Researcher: An arginine on a target loop meets a nanobody's framework, CDR1 and CDR3 at once. The target is a PIN domain-containing protein from unclassified Bacteroidota.

Target: MKLLLDTQAFIWFSENDKSLSQKIKNEIEDTDNLIMVSIASLWEMTIKMGLGKLKLSCDIEKMIEKLYQNGFELLTILPDHLIKLSTLNLFHRNPFDRIIISQGLYENIRIISSDPIFDEYGVRRVWY

Starting nanobody: QVQLVESGGGVVQAGGSLRLSCAASGSTFIILLGAWYRQAPGNVRRLVAAIEAGLGVTNYEDSVRGRFTISRDNAENTVSLQMNSLKPEDTAIYYCNVFAAVRLEEDDVDSWGQGTQVTVSS

Modelled complex:
Amino acid sequence: MKLLLDTQAFIWFSENDKSLSQKIKNEIEDTDNLIMVSIASLWEMTIKMGLGKLKLSCDIEKMIEKLYQNGFELLTILPDHLIKLSTLNLFHRNPFDRIIISQGLYENIRIISSDPIFDEYGVRRVWY
Amino acid sequence: QVQLVESGGGVVQAGGSLRLSCAASGSTFIILLGAWYRQAPGNVRRLVAAIEAGLGVTNYEDSVRGRFTISRDNAENTVSLQMNSLKPEDTAIYYCNVFAAVRLEEDDVDSWGQGTQVTVSS
Repeated sequence: MKLLLDTQAFIWFSENDKSLSQKIKNEIEDTDNLIMVSIASLWEMTIKMGLGKLKLSCDIEKMIEKLYQNGFELLTILPDHLIKLSTLNLFHRNPFDRIIISQGLYENIRIISSDPIFDEYGVRRVWY
Repeated sequence: QVQLVESGGGVVQAGGSLRLSCAASGSTFIILLGAWYRQAPGNVRRLVAAIEAGLGVTNYEDSVRGRFTISRDNAENTVSLQMNSLKPEDTAIYYCNVFAAVRLEEDDVDSWGQGTQVTVSS
């Protein structure tokens, strides 16, 4: 099964944060699942670390290493993702989330996210 | 904090043009999304146009598509709305909205202008 992490889920998994349930961690670690992280998440993290808003145990280069070491696939932004984004109702304002949502809708991929606002967009959100 | 200063509202004849401008200032910040909303008398505030920072992807209400253009000025931290072919139905209070990442603030900041009146007369 293909699963796209939102930014917060990627951070929590990478930091071994208890905010992720063991059930979600098991889904992410299941080798039958293809786990993806959007380039939009790395973009958001880079901006917020540079502003001092986000403090992680390591820098962005190490976070990218962790992404590949965990066997995660980096999902780049395609023109069709931007076309999809241009049609989304503005249910909330975070543009990185909205890019991730557009990718999930266009690619027909489930999204692991704790944020119920994702449901307003009609994505298949996974959180338990 | 991010403070917004709106300008460009006023009275114009149908078919005319106006340009609204919204200048953002404050602590070190990055605009993530800029938007214009409007509220006609007796109605709720509704999205008119939005522009997402970085890639510049825009979103427009159907009734303004092709007539209005939202843009962002790289140099001045401004969000502008060029309004062409104005109709009496465009009469409303227009509100600037900026969603920003602010240095050292844990949460992103959602800021609103106080509104500027646009009146389109026949």

Modeller: That is the target's R93, numbering each chain sequentially rather than by an antibody scheme. All structures and outcomes here are computed from models of the interface, not measured.

Researcher: If the binder carries F99Y+L104G in CDR3, does binding get stronger?

Modeller: Yes, it is predicted to, and this becomes the baseline. Y99 keeps the aromatic contact with target R93, N94 and P95, while G104 gives up a backbone hydrogen bond to target L51 and contact with G52. The contacts don't explain the gain.

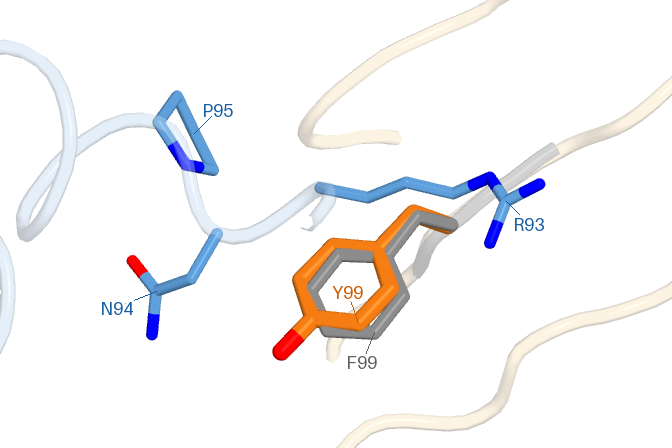
F99Y beside target R93, N94 and P95, with the old side chain gray, the new one orange and target residues blue. Throughout, dashed lines are the polar contacts of just the one model drawn; some don't hold up in repeat predictions, and the text doesn't count them.

Researcher: Is L32F+T58D better, worse or a tie?

Modeller: Far worse, by prediction. In CDR1, L32 rests against target P95 and F96; phenylalanine also reaches I47 and K48, perhaps crowding them. Position 58 in CDR2 only grazes target S86 either way.

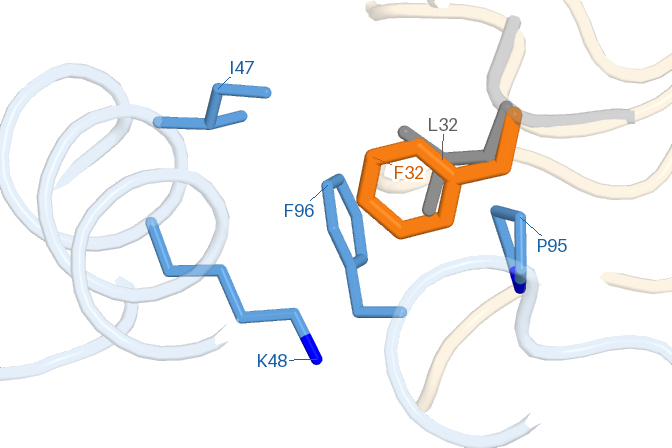
L32F with target I47, K48, P95 and F96.

Researcher: What is your verdict on I30V+T58E+D107E?

Modeller: Neutral; predicted binding is flat. V30 in CDR1 keeps a hydrophobic contact with target L51 and adds I47. E58 still skims S86, and position 107 in CDR3 holds target K53 through its backbone, which either acid can do.

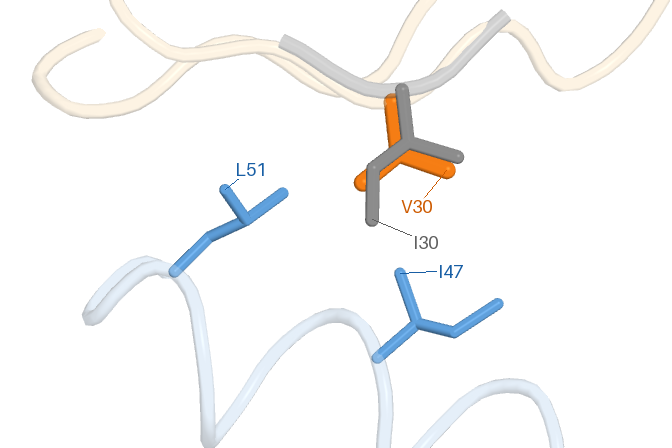
I30V with target I47 and L51.

Researcher: How does I30V+D107E affect recognition?

Modeller: Predicted recognition is essentially unchanged, so the baseline stays. Both residues behave as before, and binder L55 picks up target I77. Omitting T58E makes little difference here.

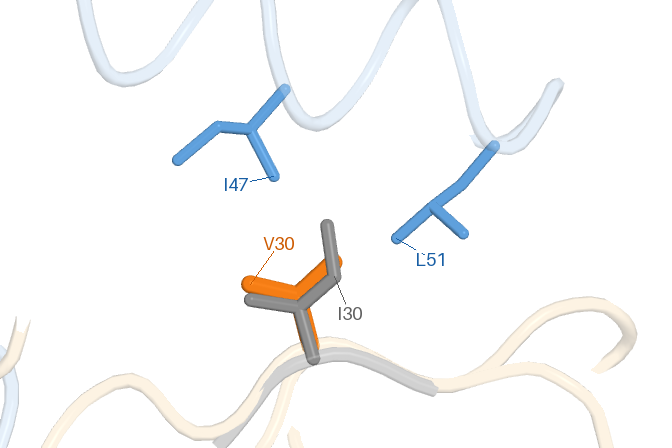
I30V against target I47 and L51.

Researcher: Would swapping the baseline for L32P+E52W+G104D be an improvement?

Modeller: No, a large predicted setback, with no reliable placement on the target. Proline may distort CDR1 beside target P95 and F96, and tryptophan may overfill the space at L85 and P95 where CDR2's E52 sits. G104 has no steady contact to lose.

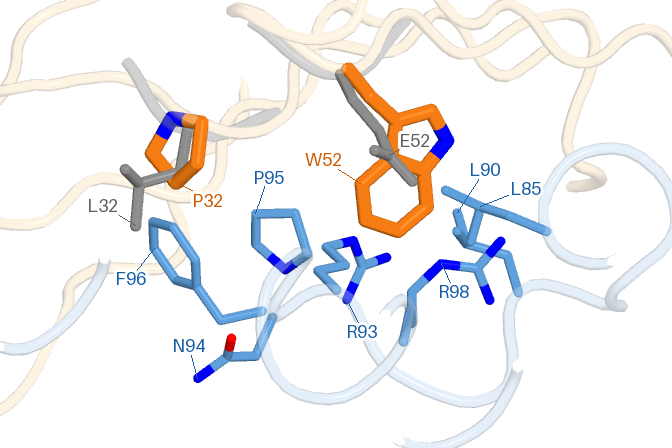
E52W and L32P laid onto the earlier pose, near target L85, R93, P95, F96 and R98.

Researcher: What is the expected outcome of I31L+E52D+T58E?

Modeller: Likely improved, and it is the new baseline. Position 31 in CDR1 makes no lasting contact before or after, E58 stays marginal, and the shorter D52 draws back from target L85 and P95. Binder N59 gains a hydrogen bond to the L85 backbone and leans on S86, so CDR2 may settle better, though no single mutation can take the credit.

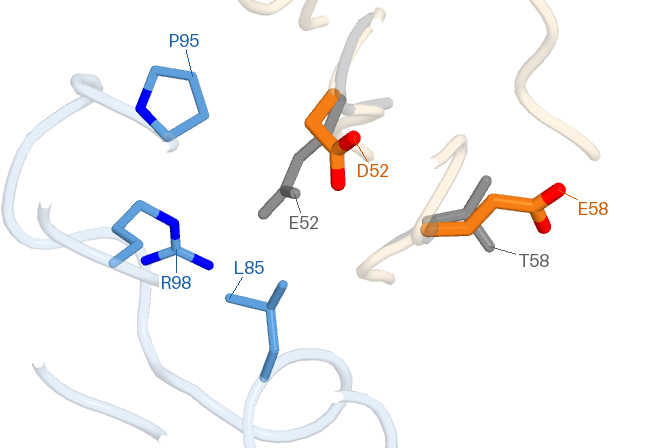
E52D and T58E with target L85, P95 and R98.

Researcher: Would D52R+D108Y strengthen binding?

Modeller: No, predicted binding weakens sharply, and the pose becomes uncertain. Arginine brings positive charge near target R98, while tyrosine removes the acid through which CDR3 pairs with target K48 and K53. Either could hurt.

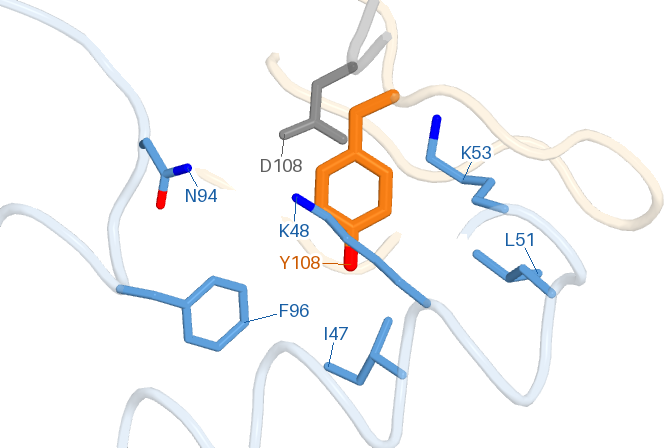
D108Y laid onto the earlier pose, near target I47, K48, L51, K53, N94 and F96.

Researcher: How would you tag I30S+L55D?

Modeller: Much worse in the prediction, with no dependable pose. I30 covers target I47 and L51, and L55 in CDR2 covers W43 and I99. Polar replacements probably suit these greasy patches poorly.

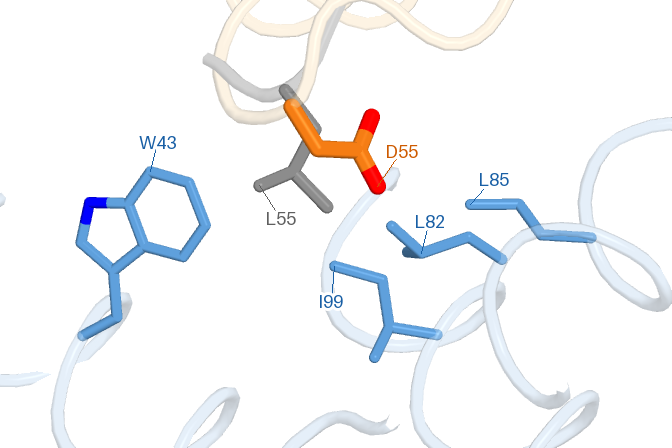
L55D laid onto the earlier pose, near target W43, L82, L85 and I99.

Researcher: Your verdict on R103L+E106W, both in CDR3?

Modeller: Strongly unfavourable; predicted binding drops. Yet position 103 still lies against target L51, and 106 keeps its backbone bond to K53. The contacts leave this unexplained, though trading charges for exposed hydrophobic groups may be costly.

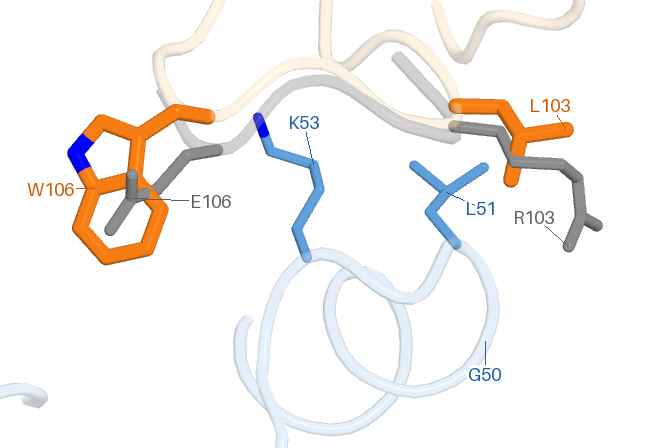
R103L and E106W with target G50, L51 and K53.

Researcher: What does E58Y+E105D+D108E do to recognition?

Modeller: Predicted recognition suffers badly, and no convincing pose emerges. E58 is peripheral, but E105 in CDR3 bonds through its backbone to target K53, and D108 pairs with K48 and K53. Both stay acidic, so length may matter, unless the tyrosine is responsible.

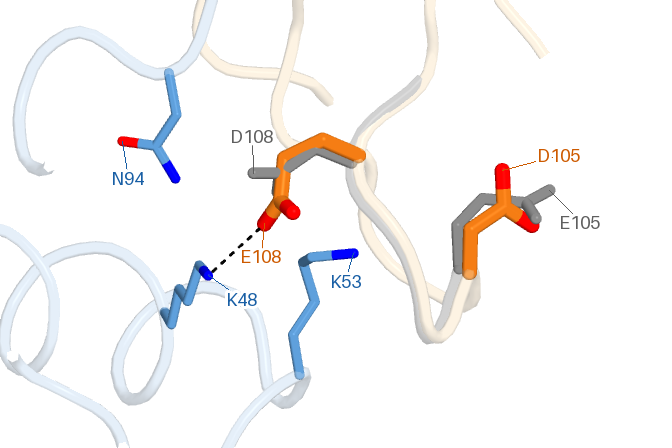
D108E and E105D with target K48, K53 and N94.

Researcher: Would I30F+N59W improve on the baseline?

Modeller: No, it is a major predicted setback. N59 hydrogen-bonds to the target backbone at L85, S86 and L88; tryptophan trades that for contact with L90. F30 shifts from target L51 to F96, and framework Y37 loses its bond to R93, suggesting that the bulk displaces the binder.

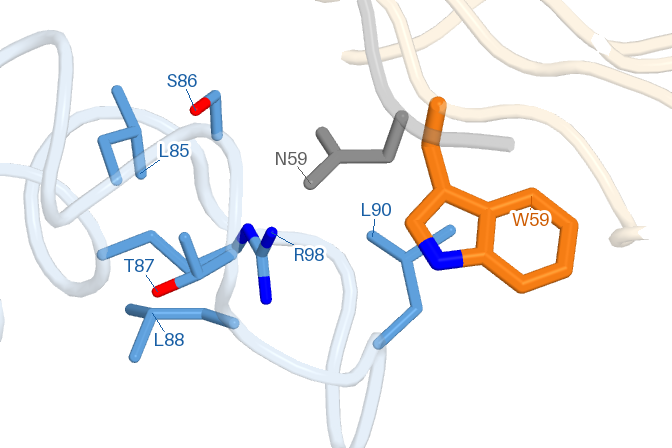
N59W with target L85, S86, T87, L88, L90 and R98.

Researcher: What should I expect from D52Y+V102G?

Modeller: Likely severely impaired, without a trustworthy pose. D52 only brushes target L85 and P95, as V102 in CDR3 does L51 and K53. A ring may not fit at 52, or glycine may loosen the loop.

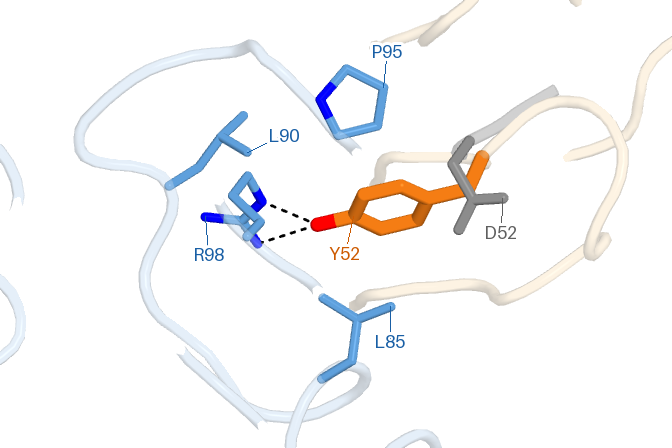
D52Y with target L85, L90, P95 and R98.

Researcher: Does binding get stronger with V102Q+D107E?

Modeller: Yes, in the prediction, and this becomes the baseline. Q102 remains at the fringe of target L51 and K53, E107 loses the backbone bond to K53, and binder D108 now pairs only with K48. The contacts don't account for the gain. D107E appeared in neutral variants earlier, which hints at glutamine without isolating it.

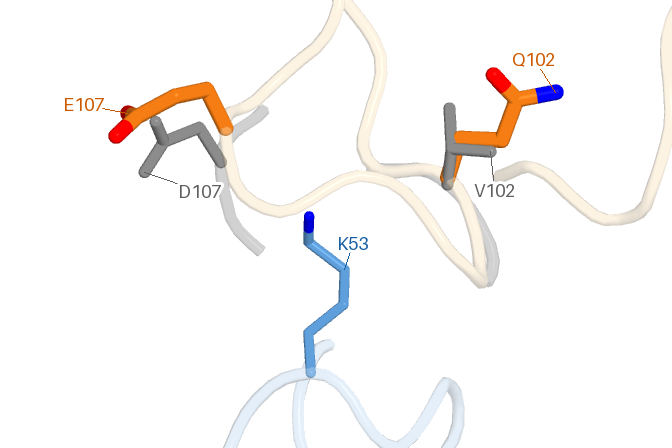
V102Q and D107E with target K53.

Researcher: Better, worse or tie for E106T+D108Y?

Modeller: Predicted to be worse. T106 turns a faint contact with target K53 into a backbone bond. Y108 hydrogen-bonds to target E44 and lies along K48, but forfeits the salt bridge, which plausibly matters more. Binder R103 also loses its bond to the L51 backbone.

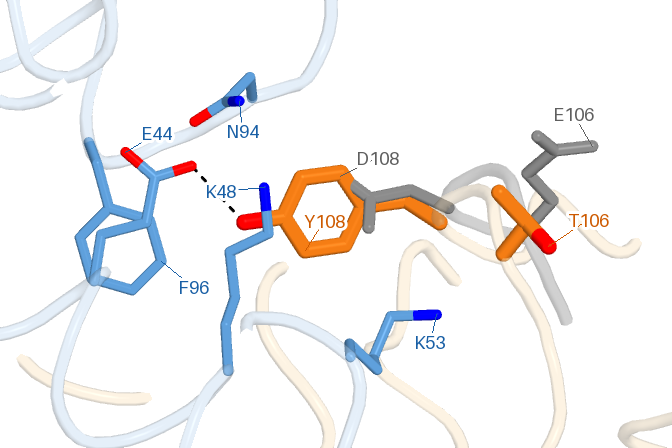
D108Y and E106T with target E44, K48, K53, N94 and F96.

Researcher: What verdict does T28N+L55N+V57I get?

Modeller: Very unfavourable for predicted binding. Position 28 in CDR1 stays marginal at target L51, and I57 in CDR2 keeps valine's contacts with L82, L85 and S86. N55 hardly reaches target W43 and I99, so lost hydrophobic cover is a likely contributor.

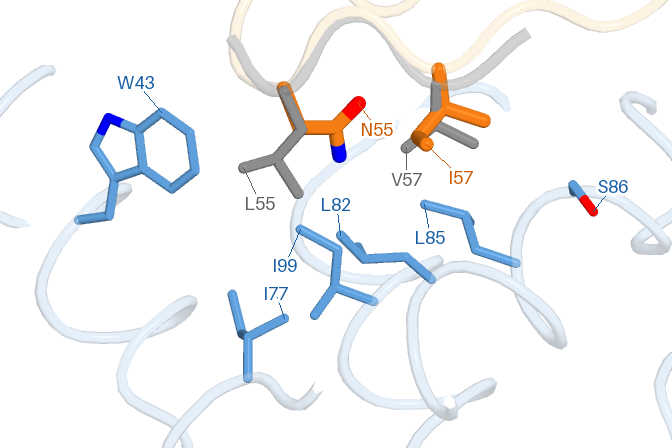
V57I and L55N with target W43, I77, L82, L85, S86 and I99.

Researcher: How does recognition respond to L32V+D110R?

Modeller: It is predicted to suffer greatly, leaving the pose unresolved. D110 in CDR3 forms a salt bridge with target R93, which arginine would probably repel. Valine may also fall short of target P95 and F96.

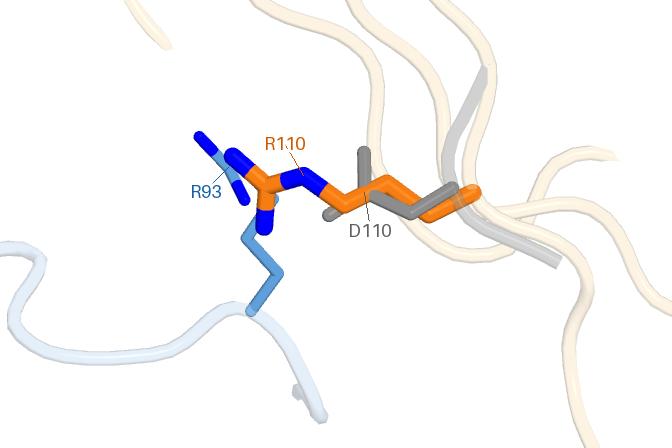
D110R laid onto the earlier pose, beside target R93.

Researcher: Would moving to A50R+D52N in CDR2 help?

Modeller: No, predicted binding falls steeply. Small A50 fits against target L90, whereas R50 approaches the like charge of R98 just as N52 removes a nearby acid. N52 only skims target W43, P95 and I99, and framework Y37 and L47 lose R93 and L90 respectively.

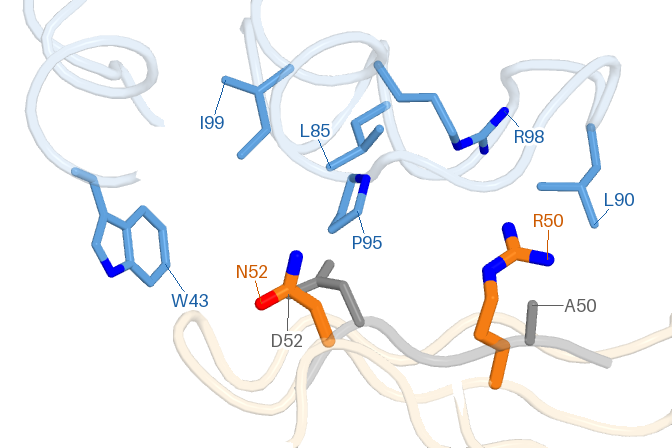
A50R and D52N with target W43, L85, L90, P95, R98 and I99.

Researcher: And the expected outcome of V57I+A101W?

Modeller: Likely heavily impaired. In CDR3, A101 touches target K53; tryptophan spreads across E44, I47, K48, L51 and F96 too. But I57 loses target L82, binder Y37 loses R93, and N59 loses its L85 bond. The ring may wedge the partners apart, although V57I is never seen alone.

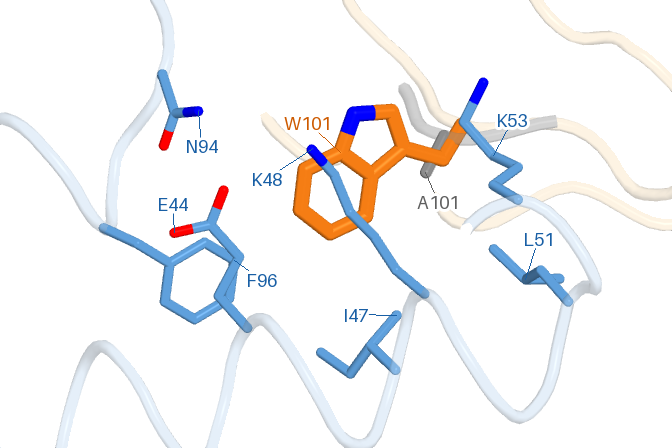
A101W with target E44, I47, K48, L51, K53, N94 and F96.

Researcher: Which design comes out best overall?

Modeller: The one carrying I31L+E52D+T58E+F99Y+V102Q+L104G+D107E, predicted to bind far better than the start, with a confidently modelled interface.

Final nanobody: QVQLVESGGGVVQAGGSLRLSCAASGSTFILLLGAWYRQAPGNVRRLVAAIDAGLGVENYEDSVRGRFTISRDNAENTVSLQMNSLKPEDTAIYYCNVYAAQRGEEEDVDSWGQGTQVTVSS

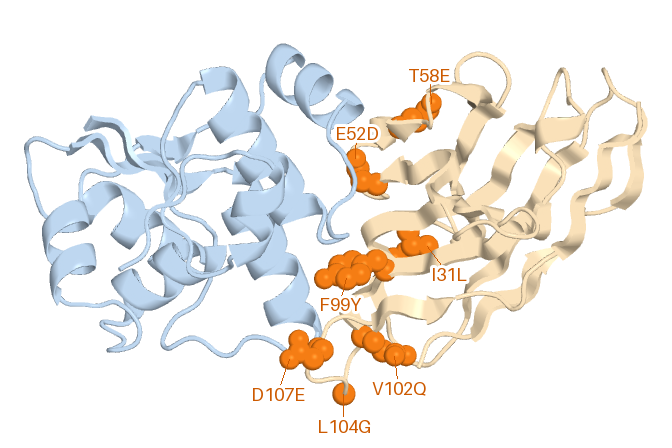
The final complex, with the target pale blue, the binder pale orange and side chains that differ from the start as orange spheres.

Researcher: So what does this target want from a binder?

Modeller: The predictions favor medium aliphatic side chains on its hydrophobic patches: binder 30 at target I47 and L51, 32 at P95 and F96, 55 at W43 and I99, and 57 at L82 and L85. They favor surrounding target R93 with hydrogen bonds from Y37 and N97, an aromatic ring at 99 and an acid at 110. Binder N59 and R103 bond to the target backbone, and aspartate at 108 pairs with target K48.

Small residues at 50 and 101 and a short acid at 52 appear to fit best. Since mutations come in groups, the cautions are inferences: avoid large rings at 30, 32, 52, 59 and 101, polar residues at 55, and positive charge facing target R93 or R98.